# Designing an Antibody Against Ribonuclease VapC: Worked Variants

The target is ribonuclease VapC from a candidate bacterial phylum; VapC proteins are the toxin half of toxin-antitoxin pairs. The binder is an antibody Fv, with a heavy chain variable domain (HC) and a light chain variable domain (LC). Every structure and every effect on binding described here is computed by a model that predicts the complex and scores its interface; nothing is measured.

Target sequence: MTRVVVDASVAVKWFVPEELSPEARMFLAAEYELLAPDLLWAELGNALWKKHRRRELDPRTARRLLRDFSRIRIEYHASERWTETALDLAIRHGVTVYDGLYLALATGSGCRLVTADRRLHEACRKGPLRHLVDWVREIP

Starting design: VH: QVQLQQSGPELEKPGASVKISCKASGYTFTDYPINWVKQSHGKSLEWIGLIFPPRGFASYNQKFRGKATLTVDKSSSTAYMDLLSLTSEDSAVYFCARFSIVFPWEAYWGSGTPVTVSS VL: DIELTQSPAIMSASPGEKVTMTCSASSSVKFIHWYQQKSGTSPKRWIYDTSNLASGVPGRFSGSGSGNSYSLTISSVEAEDDATYYCQQDWRYPITFGSGTKVEIK

This is the structural model for those sequences.
Amino acid sequence: MTRVVVDASVAVKWFVPEELSPEARMFLAAEYELLAPDLLWAELGNALWKKHRRRELDPRTARRLLRDFSRIRIEYHASERWTETALDLAIRHGVTVYDGLYLALATGSGCRLVTADRRLHEACRKGPLRHLVDWVREIP
Amino acid sequence: QVQLQQSGPELEKPGASVKISCKASGYTFTDYPINWVKQSHGKSLEWIGLIFPPRGFASYNQKFRGKATLTVDKSSSTAYMDLLSLTSEDSAVYFCARFSIVFPWEAYWGSGTPVTVSS
Amino acid sequence: DIELTQSPAIMSASPGEKVTMTCSASSSVKFIHWYQQKSGTSPKRWIYDTSNLASGVPGRFSGSGSGNSYSLTISSVEAEDDATYYCQQDWRYPITFGSGTKVEIK
């Protein structure tokens, strides 16, 4: 069982068919144990709201998808517990505190963050955090 | 309209191997995993595993590791299951099915492939 | 593995009777799905996420439960309900199925 932290960019792709959705769904396999800060719920809601504003989802579908997310077994960690570490990472590496929460959890849990957010992946790829973050397609 | 077309009945001897096919149509094959399920003589259903077509990544029920091998051919939209070292306990109907935790409202099943292992 | 125990294994009912069958999980799950299988055919998803009817399923069917204990109820059975019903969980791997409840309509 491989433990991985996932972010909203990966989780949205499970339910909304788009680029990299098949790759994201591979993390729903038995080989993976999924972790996330509880912030993930708010980020999913925001991602669905953005798709609605772009007229890609109606309100009923957006609410249903958010409910459907609860069927994925994820080990949630209280964001408050990780916020100080997240702030330190944000200051040191020029990422947001929100990105920092996922990175802090990955560090504290001894595992890697899998992302489909190109901005986050590129921000970490060439620095000291590069061993902490995997691109969703690049997992062996 | 989603369809999973399975290969026909198999009669084999103990120790042989068999390869069962499952051809998908009516959807984009690489977008969804294919599950395999064993049904012993009109009774229990056992999940064998699933395969993700984009990269051929297979995830198995530990009970079937070494017994079953799952593969795909993306060019023909076909999933395969190889059963190895057949015994009489492998006599069953084998289904391929498209179901997923993320789309719980739907499940599409093949018609099943009977496999009979006789001495 | 989460074992799903269905009860009863077999039941008989006359048209118009109410029947209830149970599915007990060896560990707590978040939801259960139900399949209907008629002799010689593939299973059909009948109820998903504990209580939602799949497309085309008659309103006389209902599902309920939580945690370790789930049930399927047919409020007034009809001849076409003669089948075996299986519960299934996909909350934890491996995916597992119940042993089935065979409903015979007399």
């Amino acid at each position: 069982m491989t433990r991985v932290v996932v972010d909203a960019s990966v989780a949205v792709k499970w339910f909304v068919p788009e680029e990299l959705s098949p790759e994201a769904r591979m993390f729903l396999a038995a080989e993976y144990e999924l972790l996330a800060p509880d912030l993930l719920w708010a980020e999913l809601g925001n991602a669905l709201w953005k798709k609605h504003r772009r007229r890609e989802l109606d309100p009923r579908t957006a609410r249903r998808l958010l409910r459907d997310f609860s069927r994925i077994r994820i080990e949630y960690h209280a964001s408050e517990r990780w916020t100080e570490t997240a702030l330190d990472l944000a200051i040191r590496h020029g990422v947001t505190v929100y990105d920092g929460l996922y990175l802090a959890l990955a560090t504290g849990s001894g595992c890697r963050l899998v992302t489909a957010d190109r901005r986050l992946h590129e921000a970490c790829r060439k620095g000291p955090l590069r061993h902490l973050v995997d691109w969703v397609r690049e997992i062996p | 309209q989603v369809q999973l077309q399975q290969s026909g009945p198999e009669l084999e001897k103990p120790g042989a191997s068999v390869k069962i096919s499952c051809k998908a149509s009516g959807y984009t094959f690489t977008d969804y995993p294919i599950n395999w399920v064993k049904q012993s003589h009109g009774k229990s259903l056992e999940w064998i595993g699933l395969i993700f077509p984009p990269r051929g990544f297979a995830s198995y029920n530990q009970k079937f590791r070494g017994k079953a091998t799952l593969t795909v051919d993306k060019s023909s939209s076909t999933a395969y299951m190889d059963l190895l070292s057949l015994t009489s306990e492998d006599s069953a109907v084998y289904f391929c099915a498209r179901f997923s935790i993320v789309f719980p409202w739907e499940a599409y099943w093949g018609s099943g492939t009977p496999v009979t292992v006789s001495s | 593995d989460i074992e799903l125990t269905q009860s009863p294994a077999i039941m008989s009912a006359s048209p118009g009777e109410k029947v209830t069958m149970t599915c007990s999980a060896s560990s707590s799950v978040k939801f259960i799905h139900w399949y209907q299988q008629k002799s010689g055919t593939s299973p059909k998803r009948w109820i998903y996420d504990t209580s939602n009817l799949a497309s085309g399923v008659p309103g006389r069917f209902s599902g309920s439960g939580s945690g370790n204990s789930y049930s399927l109820t047919i409020s007034s059975v009809e001849a076409e309900d003669d089948a075996t019903y299986y519960c299934q969980q996909d909350w934890r791997y491996p995916i597992t199925f119940g042993s089935g409840t065979k409903v015979e309509i007399k």

Residues are counted sequentially along each chain as shown, not by an antibody numbering scheme.

The starting design sits on a surface rich in arginine, with nonpolar patches between the charges. On the heavy chain, F52 and F57 in CDR-H2 pack around target M26 and A29, and R55 packs on M26 while its side chain hydrogen-bonds to the backbone of target R137. S59 hydrogen-bonds to target E31, and R65 forms a salt bridge with it. CDR-H3 runs past target F15, R25, L28 and R71. On the light chain, D49 pairs with target R71, W91 packs on target R71 and R73, and Y93 covers target L28, A29 and A30.

This design is the first baseline. Each variant is compared with the current baseline and replaces it only if it is predicted to bind more tightly.

## 1. HC D31I

HC D31 is an acidic residue in CDR-H1. What happens when the mutation D31I makes it nonpolar?

Result: D31I is predicted to bind far more weakly, so the baseline stays. In the baseline, the backbone of HC D31 hydrogen-bonds to target R25. With I31, the model finds no placement it can trust, so there are no new contacts to read. A likely reason is the loss of a negative charge beside a positively charged arginine.

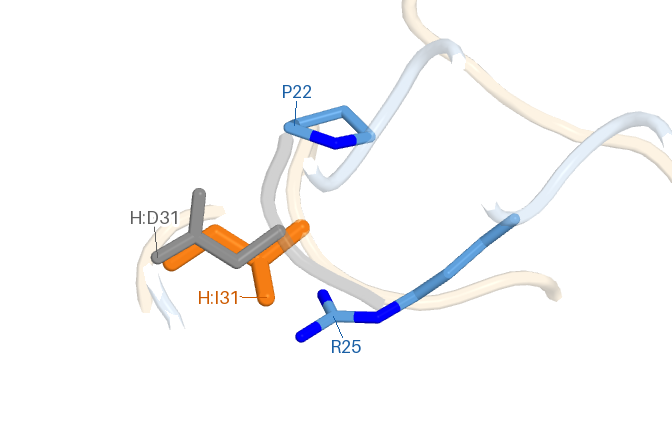
Close-up of HC D31I, with the old side chain in gray, the new one in orange and target residues P22 and R25 in blue. In every panel, a dashed line is a polar contact in that particular model; the text follows the consensus of the predictions, so the two can differ.

## 2. HC A58V

HC A58 lies in CDR-H2, between F57 and S59. How does the design respond to A58V, a slightly larger nonpolar side chain?

Result: the variant is predicted to bind more weakly, and the baseline is kept. Position 58 has only a marginal contact with target E31, and V58 does no better. The visible change is next door, where HC F57 no longer packs on target M26. The added bulk may disturb this neighbor while earning nothing itself.

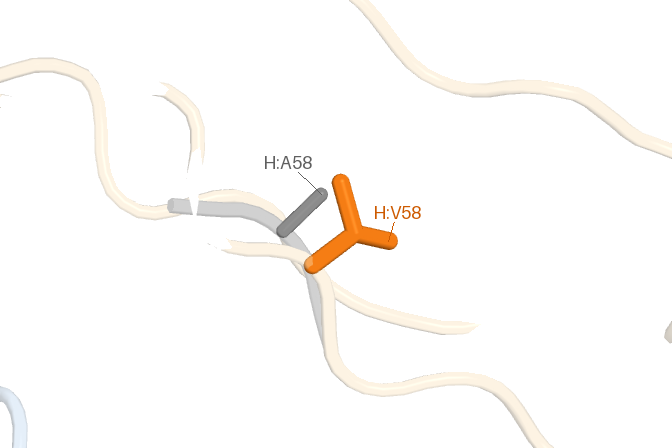
Close-up of HC A58V, where no target residue is close enough to be drawn.

## 3. LC Y93F

LC Y93 is in CDR-L3. The mutation Y93F keeps the aromatic ring and removes the hydroxyl. Does that matter?

Result: hardly at all; predicted binding is about the same, and the baseline is not replaced. The side chain of Y93 hydrogen-bonds to the backbone of target L28 and packs on target L28, A29 and A30. F93 gives up the hydrogen bond but keeps all the packing. This suggests that the ring contributes more here than the hydroxyl.

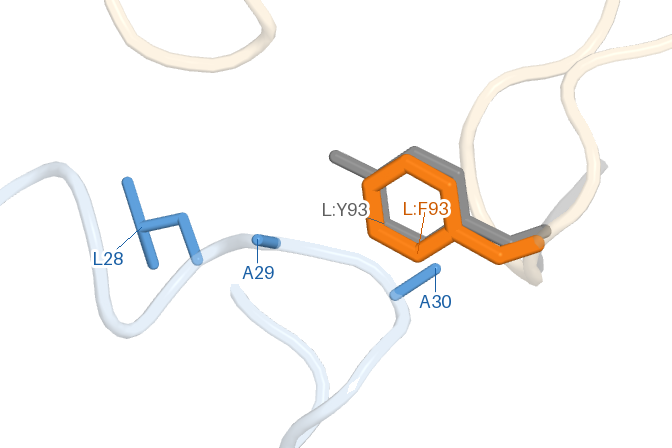
Close-up of LC Y93F with target residues L28, A29 and A30.

## 4. HC R55K with HC S100I

This variant carries two mutations. R55K, in CDR-H2, swaps one basic side chain for another; S100I, in CDR-H3, replaces a small polar residue with a larger nonpolar one. What is their joint effect?

Result: the pair is predicted to bind more tightly and becomes the new baseline. HC K55 repeats what R55 did, packing on target M26 and hydrogen-bonding to the backbone of target R137. HC S100 had no steady target contact, whereas I100 packs on target R25. HC F103 also gains packing on target F15, while HC I101 loses its backbone hydrogen bond to target R71. The extra nonpolar surface at 100 may help, but the two mutations are not separated here.

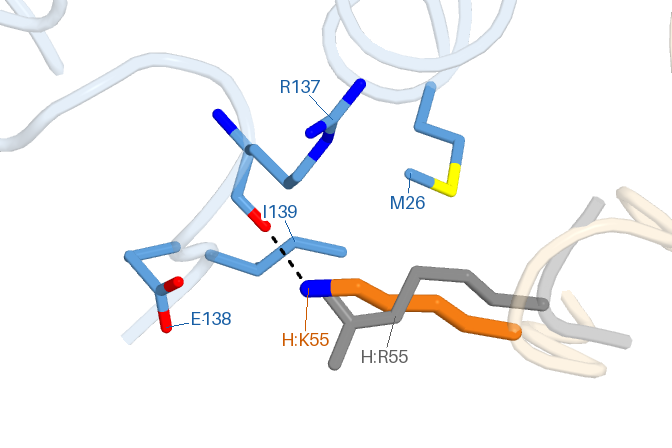
Close-up of HC R55K with target residues M26, R137, E138 and I139.

## 5. HC P104S

HC P104 is near the end of the CDR-H3 contact region. What follows from P104S, which exchanges a rigid nonpolar residue for a small polar one?

Result: this variant is predicted to bind more tightly, and S104 is carried forward. P104 only packs on target R71; S104 still packs there and adds a hydrogen bond to it. The backbones of HC I101 and V102 also now hydrogen-bond to target R71. A small polar side chain plausibly suits this charged, hydrogen-bonding arginine better than proline does.

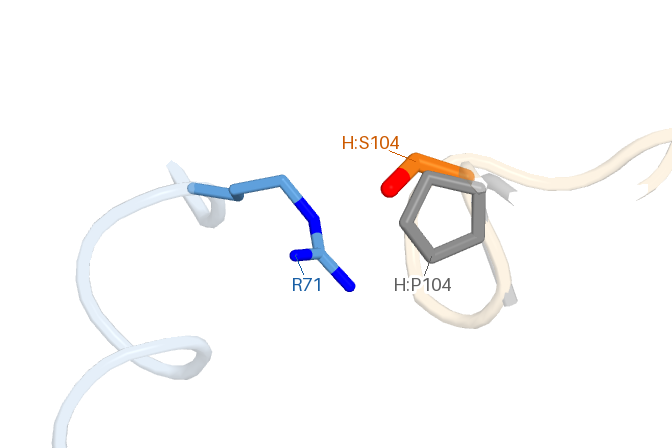
Close-up of HC P104S with target residue R71.

## 6. HC F57W with HC S59R

Two CDR-H2 mutations come together: F57W enlarges an aromatic side chain, and S59R turns a small polar residue into a long, positively charged one. Can the loop take both?

Result: the double variant is predicted to bind far more weakly, and the baseline stands. There, HC F57 packs on target A29, E31, Y32 and P140, while HC S59 hydrogen-bonds to target E31. With W57 and R59, no dependable placement emerges for either residue. Both side chains are larger than those they replace, so crowding is a reasonable suspicion, but this variant cannot say which one is responsible.

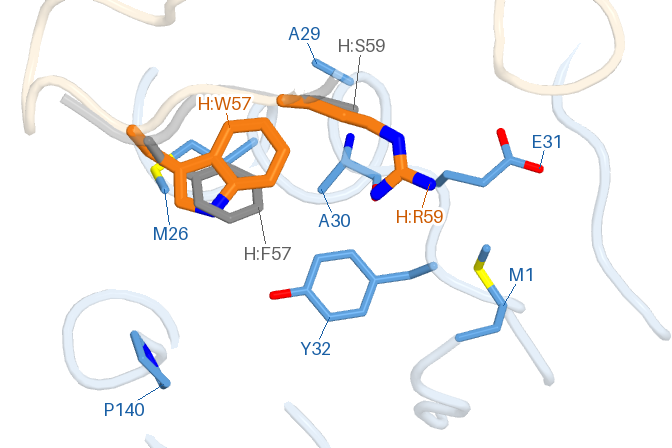
Close-up of HC F57W and HC S59R with target residues M1, M26, A29, A30, E31, Y32 and P140.

## 7. HC D31E with LC F31D

Here one mutation falls in each chain. HC D31E, in CDR-H1, lengthens an acidic side chain; LC F31D, in CDR-L1, replaces an aromatic ring with a negative charge. How do they fare together?

Result: together they are predicted to bind more weakly, so neither is kept. HC E31 preserves the backbone hydrogen bond to target R25. LC F31 packs on target R71, and D31 exchanges that packing for a salt bridge. Elsewhere, HC F103 leaves target R25 for target L65 and D68, HC V102 loses its backbone hydrogen bond to target R71, and HC S104 loses its packing there. One new salt bridge may not repay this rearrangement, though the blame cannot be divided between the mutations.

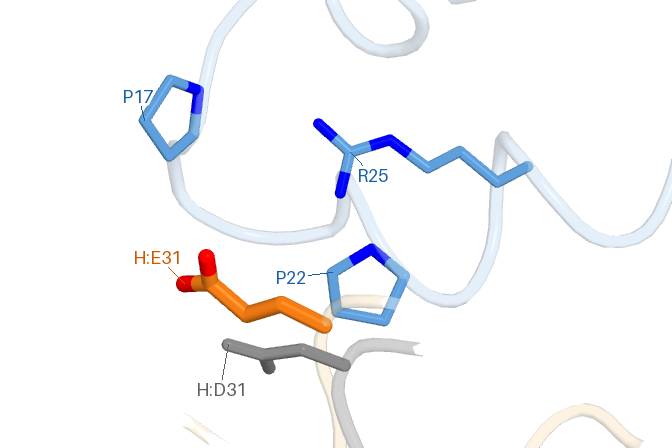
Close-up of HC D31E with target residues P17, P22 and R25.

## 8. LC W91Y

LC W91 belongs to CDR-L3. What does W91Y, a change to a smaller aromatic residue, do?

Result: W91Y is predicted to bind more weakly, leaving the baseline unchanged. W91 packs on both target R71 and target R73, but Y91 reaches only R73. LC K30 also loses its packing on target S70. The larger ring of tryptophan probably covers the two arginines better.

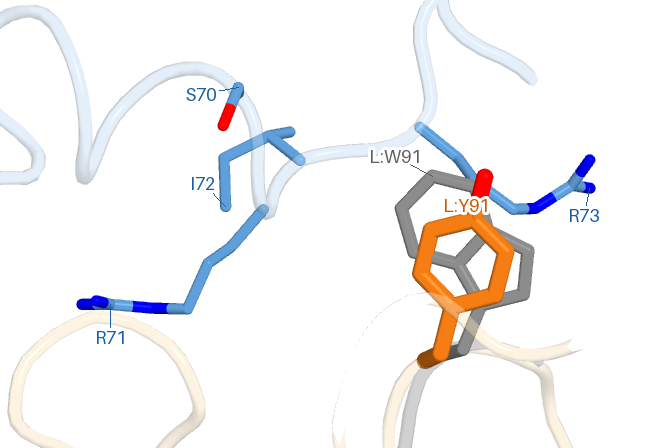
Close-up of LC W91Y with target residues S70, R71, I72 and R73.

## 9. HC S59R

The CDR-H2 mutation S59R now appears alone, with HC F57 intact. Is it tolerated?

Result: it is not, by prediction; the variant is expected to bind far more weakly, and S59 remains in the baseline. S59 hydrogen-bonds to target E31, but with R59 the model again gives no reliable placement. Opposite charge to E31 is evidently not enough, and the bulk of arginine is the likelier problem. S59R alone is therefore sufficient for a large predicted loss, while F57W remains untested by itself.

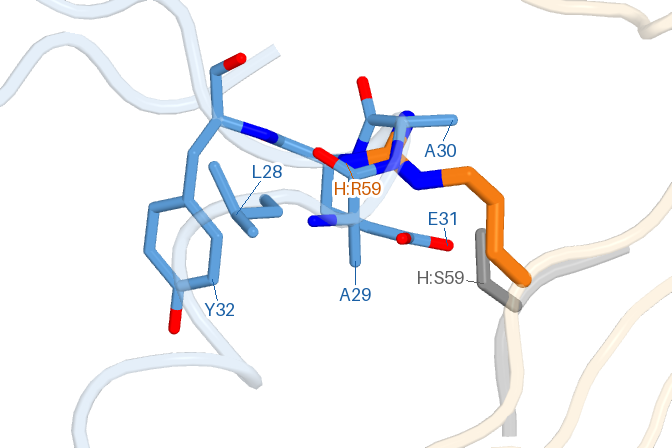
Close-up of HC S59R, laid onto the earlier design's pose, with target residues L28, A29, A30, E31 and Y32.

## 10. HC I100K

HC I100 entered in CDR-H3 alongside K55. What if I100K puts a positive charge in its place?

Result: the variant is predicted to bind more weakly, and I100 stays. I100 packs on target R25, while K100 holds no steady target contact, as might be expected when two positive charges meet. HC I101 and V102 lose their backbone hydrogen bonds to target R71, and HC F57 loses its packing on target P140. HC W105 gains packing and a hydrogen bond at target D68, but these do not offset the losses in the prediction.

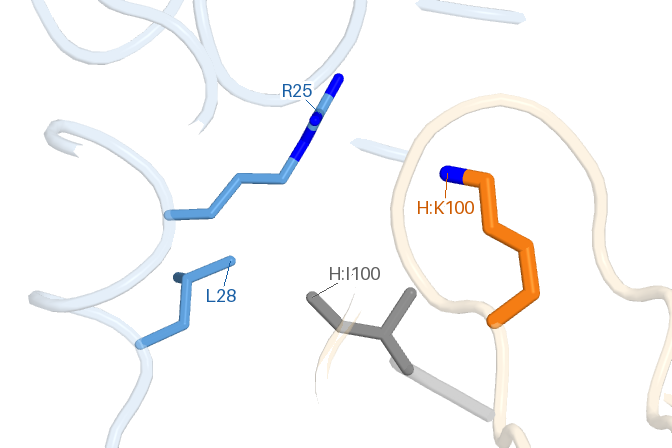
Close-up of HC I100K with target residues R25 and L28.

## 11. HC K55E

At HC position 55, in CDR-H2, K55E reverses the charge. Does the binding mode survive?

Result: K55E is predicted to bind far more weakly, and the baseline is retained. K55 packs on target M26 and hydrogen-bonds to the backbone of target R137. In the variant the binder adopts a different pose, with E55 packing on target W82 and hydrogen-bonding to target T85. Arginine and lysine both fit the original spot, so a positive charge probably matters there.

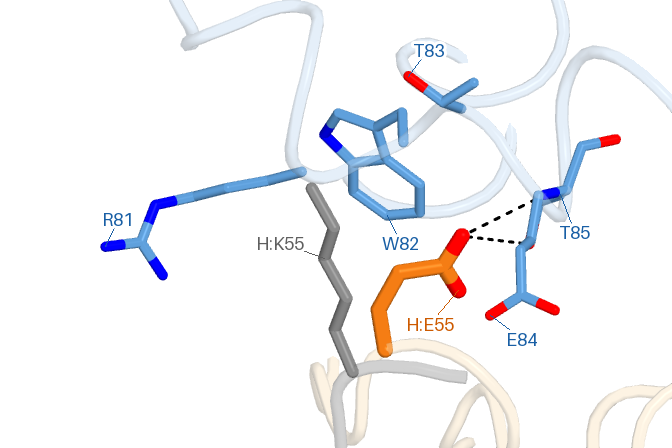
Close-up of HC K55E, the old binder laid onto the new pose, with target residues R81, W82, T83, E84 and T85.

## 12. LC Y93L

LC Y93 in CDR-L3 returns, this time with the mutation Y93L, which is nonpolar but not aromatic. Is that enough?

Result: the variant is predicted to bind far more weakly, and Y93 is kept. Y93 packs on target L28, A29 and A30 and hydrogen-bonds to the L28 backbone; with L93, no trustworthy pose remains. Since F93 is predicted to perform about as well as tyrosine, the missing aromatic ring is the likely cause.

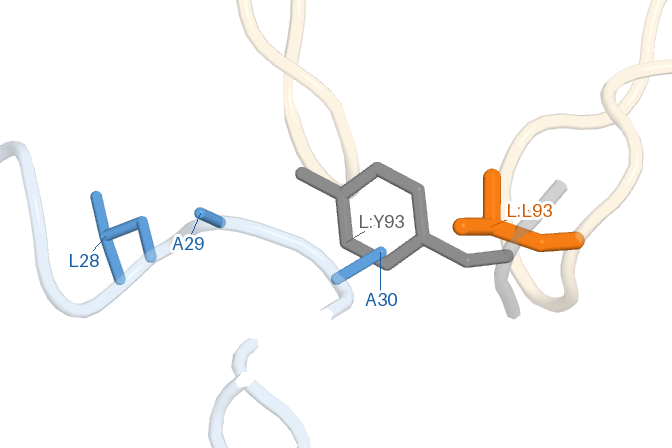
Close-up of LC Y93L with target residues L28, A29 and A30.

## 13. HC F103W

HC F103 lies in the middle of CDR-H3. Can F103W, a larger aromatic residue, take its place?

Result: F103W is predicted to bind far more weakly, so F103 stays. F103 packs on target F15 and R25. In the variant the pose shifts, and W103 instead meets target T85, D88, L89, R92 and T107. HC R65 loses its salt bridge with target E31, and HC I100 leaves target R25. Tryptophan makes plenty of contacts, but in the wrong neighborhood for the rest of the binder; its size is the probable obstacle.

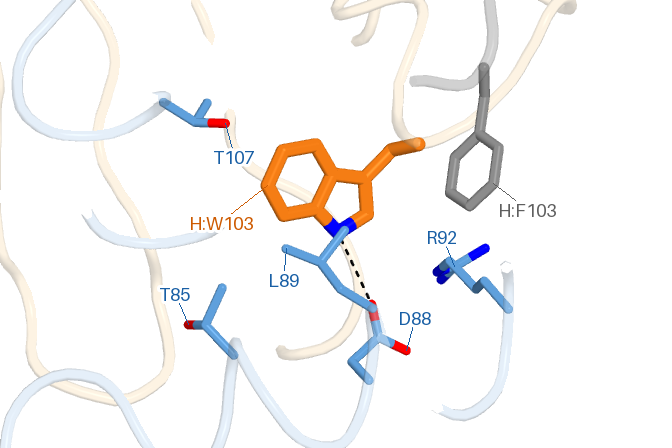
Close-up of HC F103W, the old binder laid onto the new pose, with target residues T85, D88, L89, R92 and T107.

## 14. HC T30L with HC F52Y

Two mutations are combined again: T30L makes a CDR-H1 residue nonpolar, and F52Y adds a hydroxyl to a CDR-H2 aromatic. What is the outcome?

Result: the pair is predicted to bind far more weakly, and the baseline holds. Yet the contacts look intact. HC L30 has the same marginal contact with target P22 as T30, and HC Y52 keeps the packing of F52 on target R25, M26 and A29 while adding a hydrogen bond to the R25 backbone. The contacts do not explain the loss, nor show which mutation causes it.

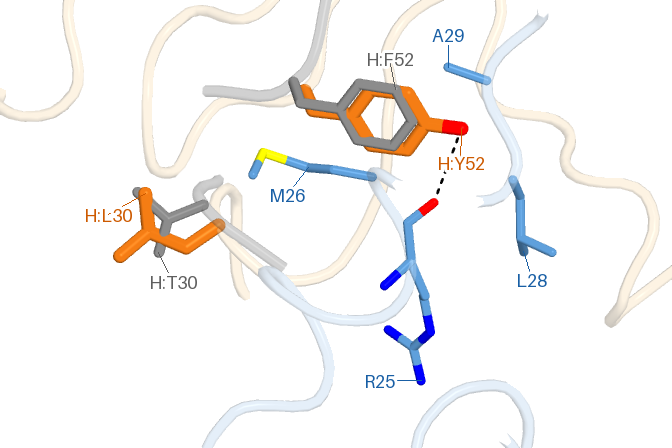
Close-up of HC F52Y and HC T30L with target residues R25, M26, L28 and A29.

## 15. HC P54V

HC P54 is in CDR-H2, just before K55. What does P54V, from proline to a branched nonpolar side chain, change?

Result: P54V is predicted to bind far more tightly and becomes the new baseline. P54 has only a faint contact with target P22, whereas V54 packs on target P22, E23 and M26. A flexible-enough nonpolar side chain probably uses this partly nonpolar patch better than proline can.

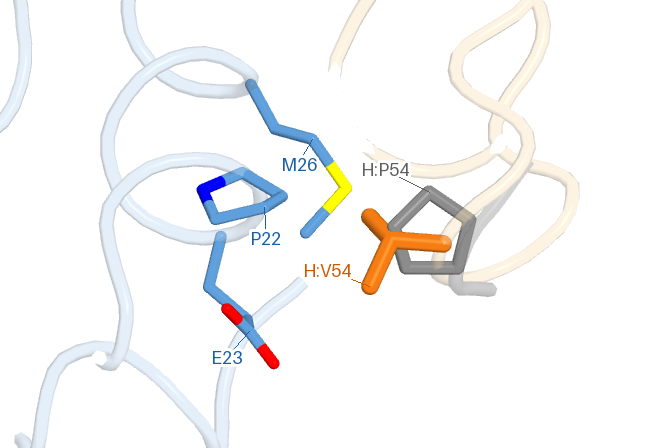
Close-up of HC P54V with target residues P22, E23 and M26.

## 16. HC V54I

Would V54I, one carbon larger at the same CDR-H2 position, alter the result?

Result: predicted binding is about the same, so V54 remains. I54 packs on the same three target residues, P22, E23 and M26. The extra carbon reaches no new partner, which fits the lack of change.

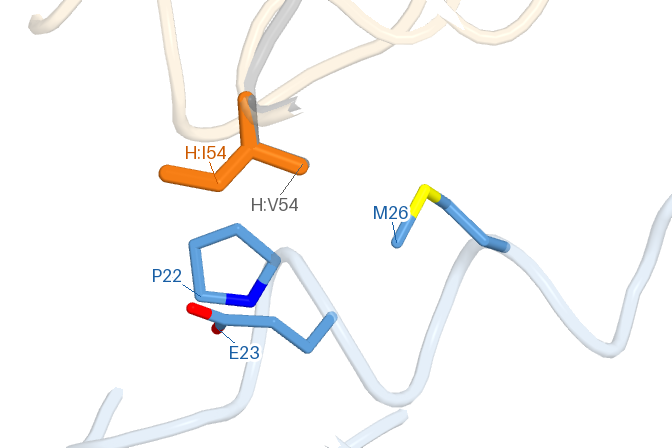
Close-up of HC V54I with target residues P22, E23 and M26.

## The final design

The best design overall carries four mutations relative to the start, all in the heavy chain: P54V, R55K, S100I and P104S. It is predicted to bind far more tightly than the starting design, and the model is confident in its interface.

Final design: VH: QVQLQQSGPELEKPGASVKISCKASGYTFTDYPINWVKQSHGKSLEWIGLIFPVKGFASYNQKFRGKATLTVDKSSSTAYMDLLSLTSEDSAVYFCARFIIVFSWEAYWGSGTPVTVSS VL: DIELTQSPAIMSASPGEKVTMTCSASSSVKFIHWYQQKSGTSPKRWIYDTSNLASGVPGRFSGSGSGNSYSLTISSVEAEDDATYYCQQDWRYPITFGSGTKVEIK

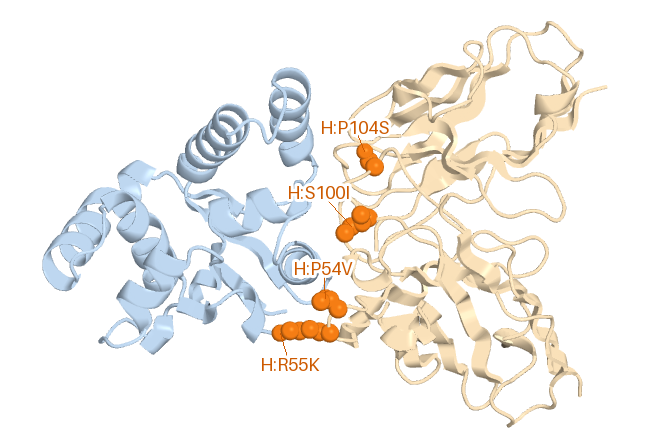
The whole final complex, with the target in pale blue, the binder in pale orange and the side chains that differ from the start as orange spheres.

## What this target wants from a binder

The predictions favor a heavy chain that fills the nonpolar patch around target P22, M26 and A29. At HC 54 they favor a branched nonpolar side chain, valine or isoleucine, over proline. At HC 55 they favor a basic residue; glutamate is predicted to move the binder elsewhere. HC 59 is best kept small and polar, since arginine fails there even alone. HC 57 works as phenylalanine, with tryptophan unresolved, and alanine is preferred to valine at HC 58.

In CDR-H3, the predictions favor isoleucine over lysine at HC 100, phenylalanine over tryptophan at 103 and serine over proline at 104. The advantage of isoleucine over the original serine at 100 is less certain, because it arrived with R55K. At HC 31, aspartate is clearly preferred to isoleucine, while glutamate was tried only in a pair.

On the light chain, position 93 needs an aromatic ring, with or without a hydroxyl, and 91 favors tryptophan over tyrosine. LC D49 pairs with target R71 but was never varied, so its importance is only inferred.

The things to avoid are added positive charge facing the target's arginines, bulk in tight positions, and faith in contact counts alone: a variant can gain contacts, or keep them all, and still be predicted to bind more weakly.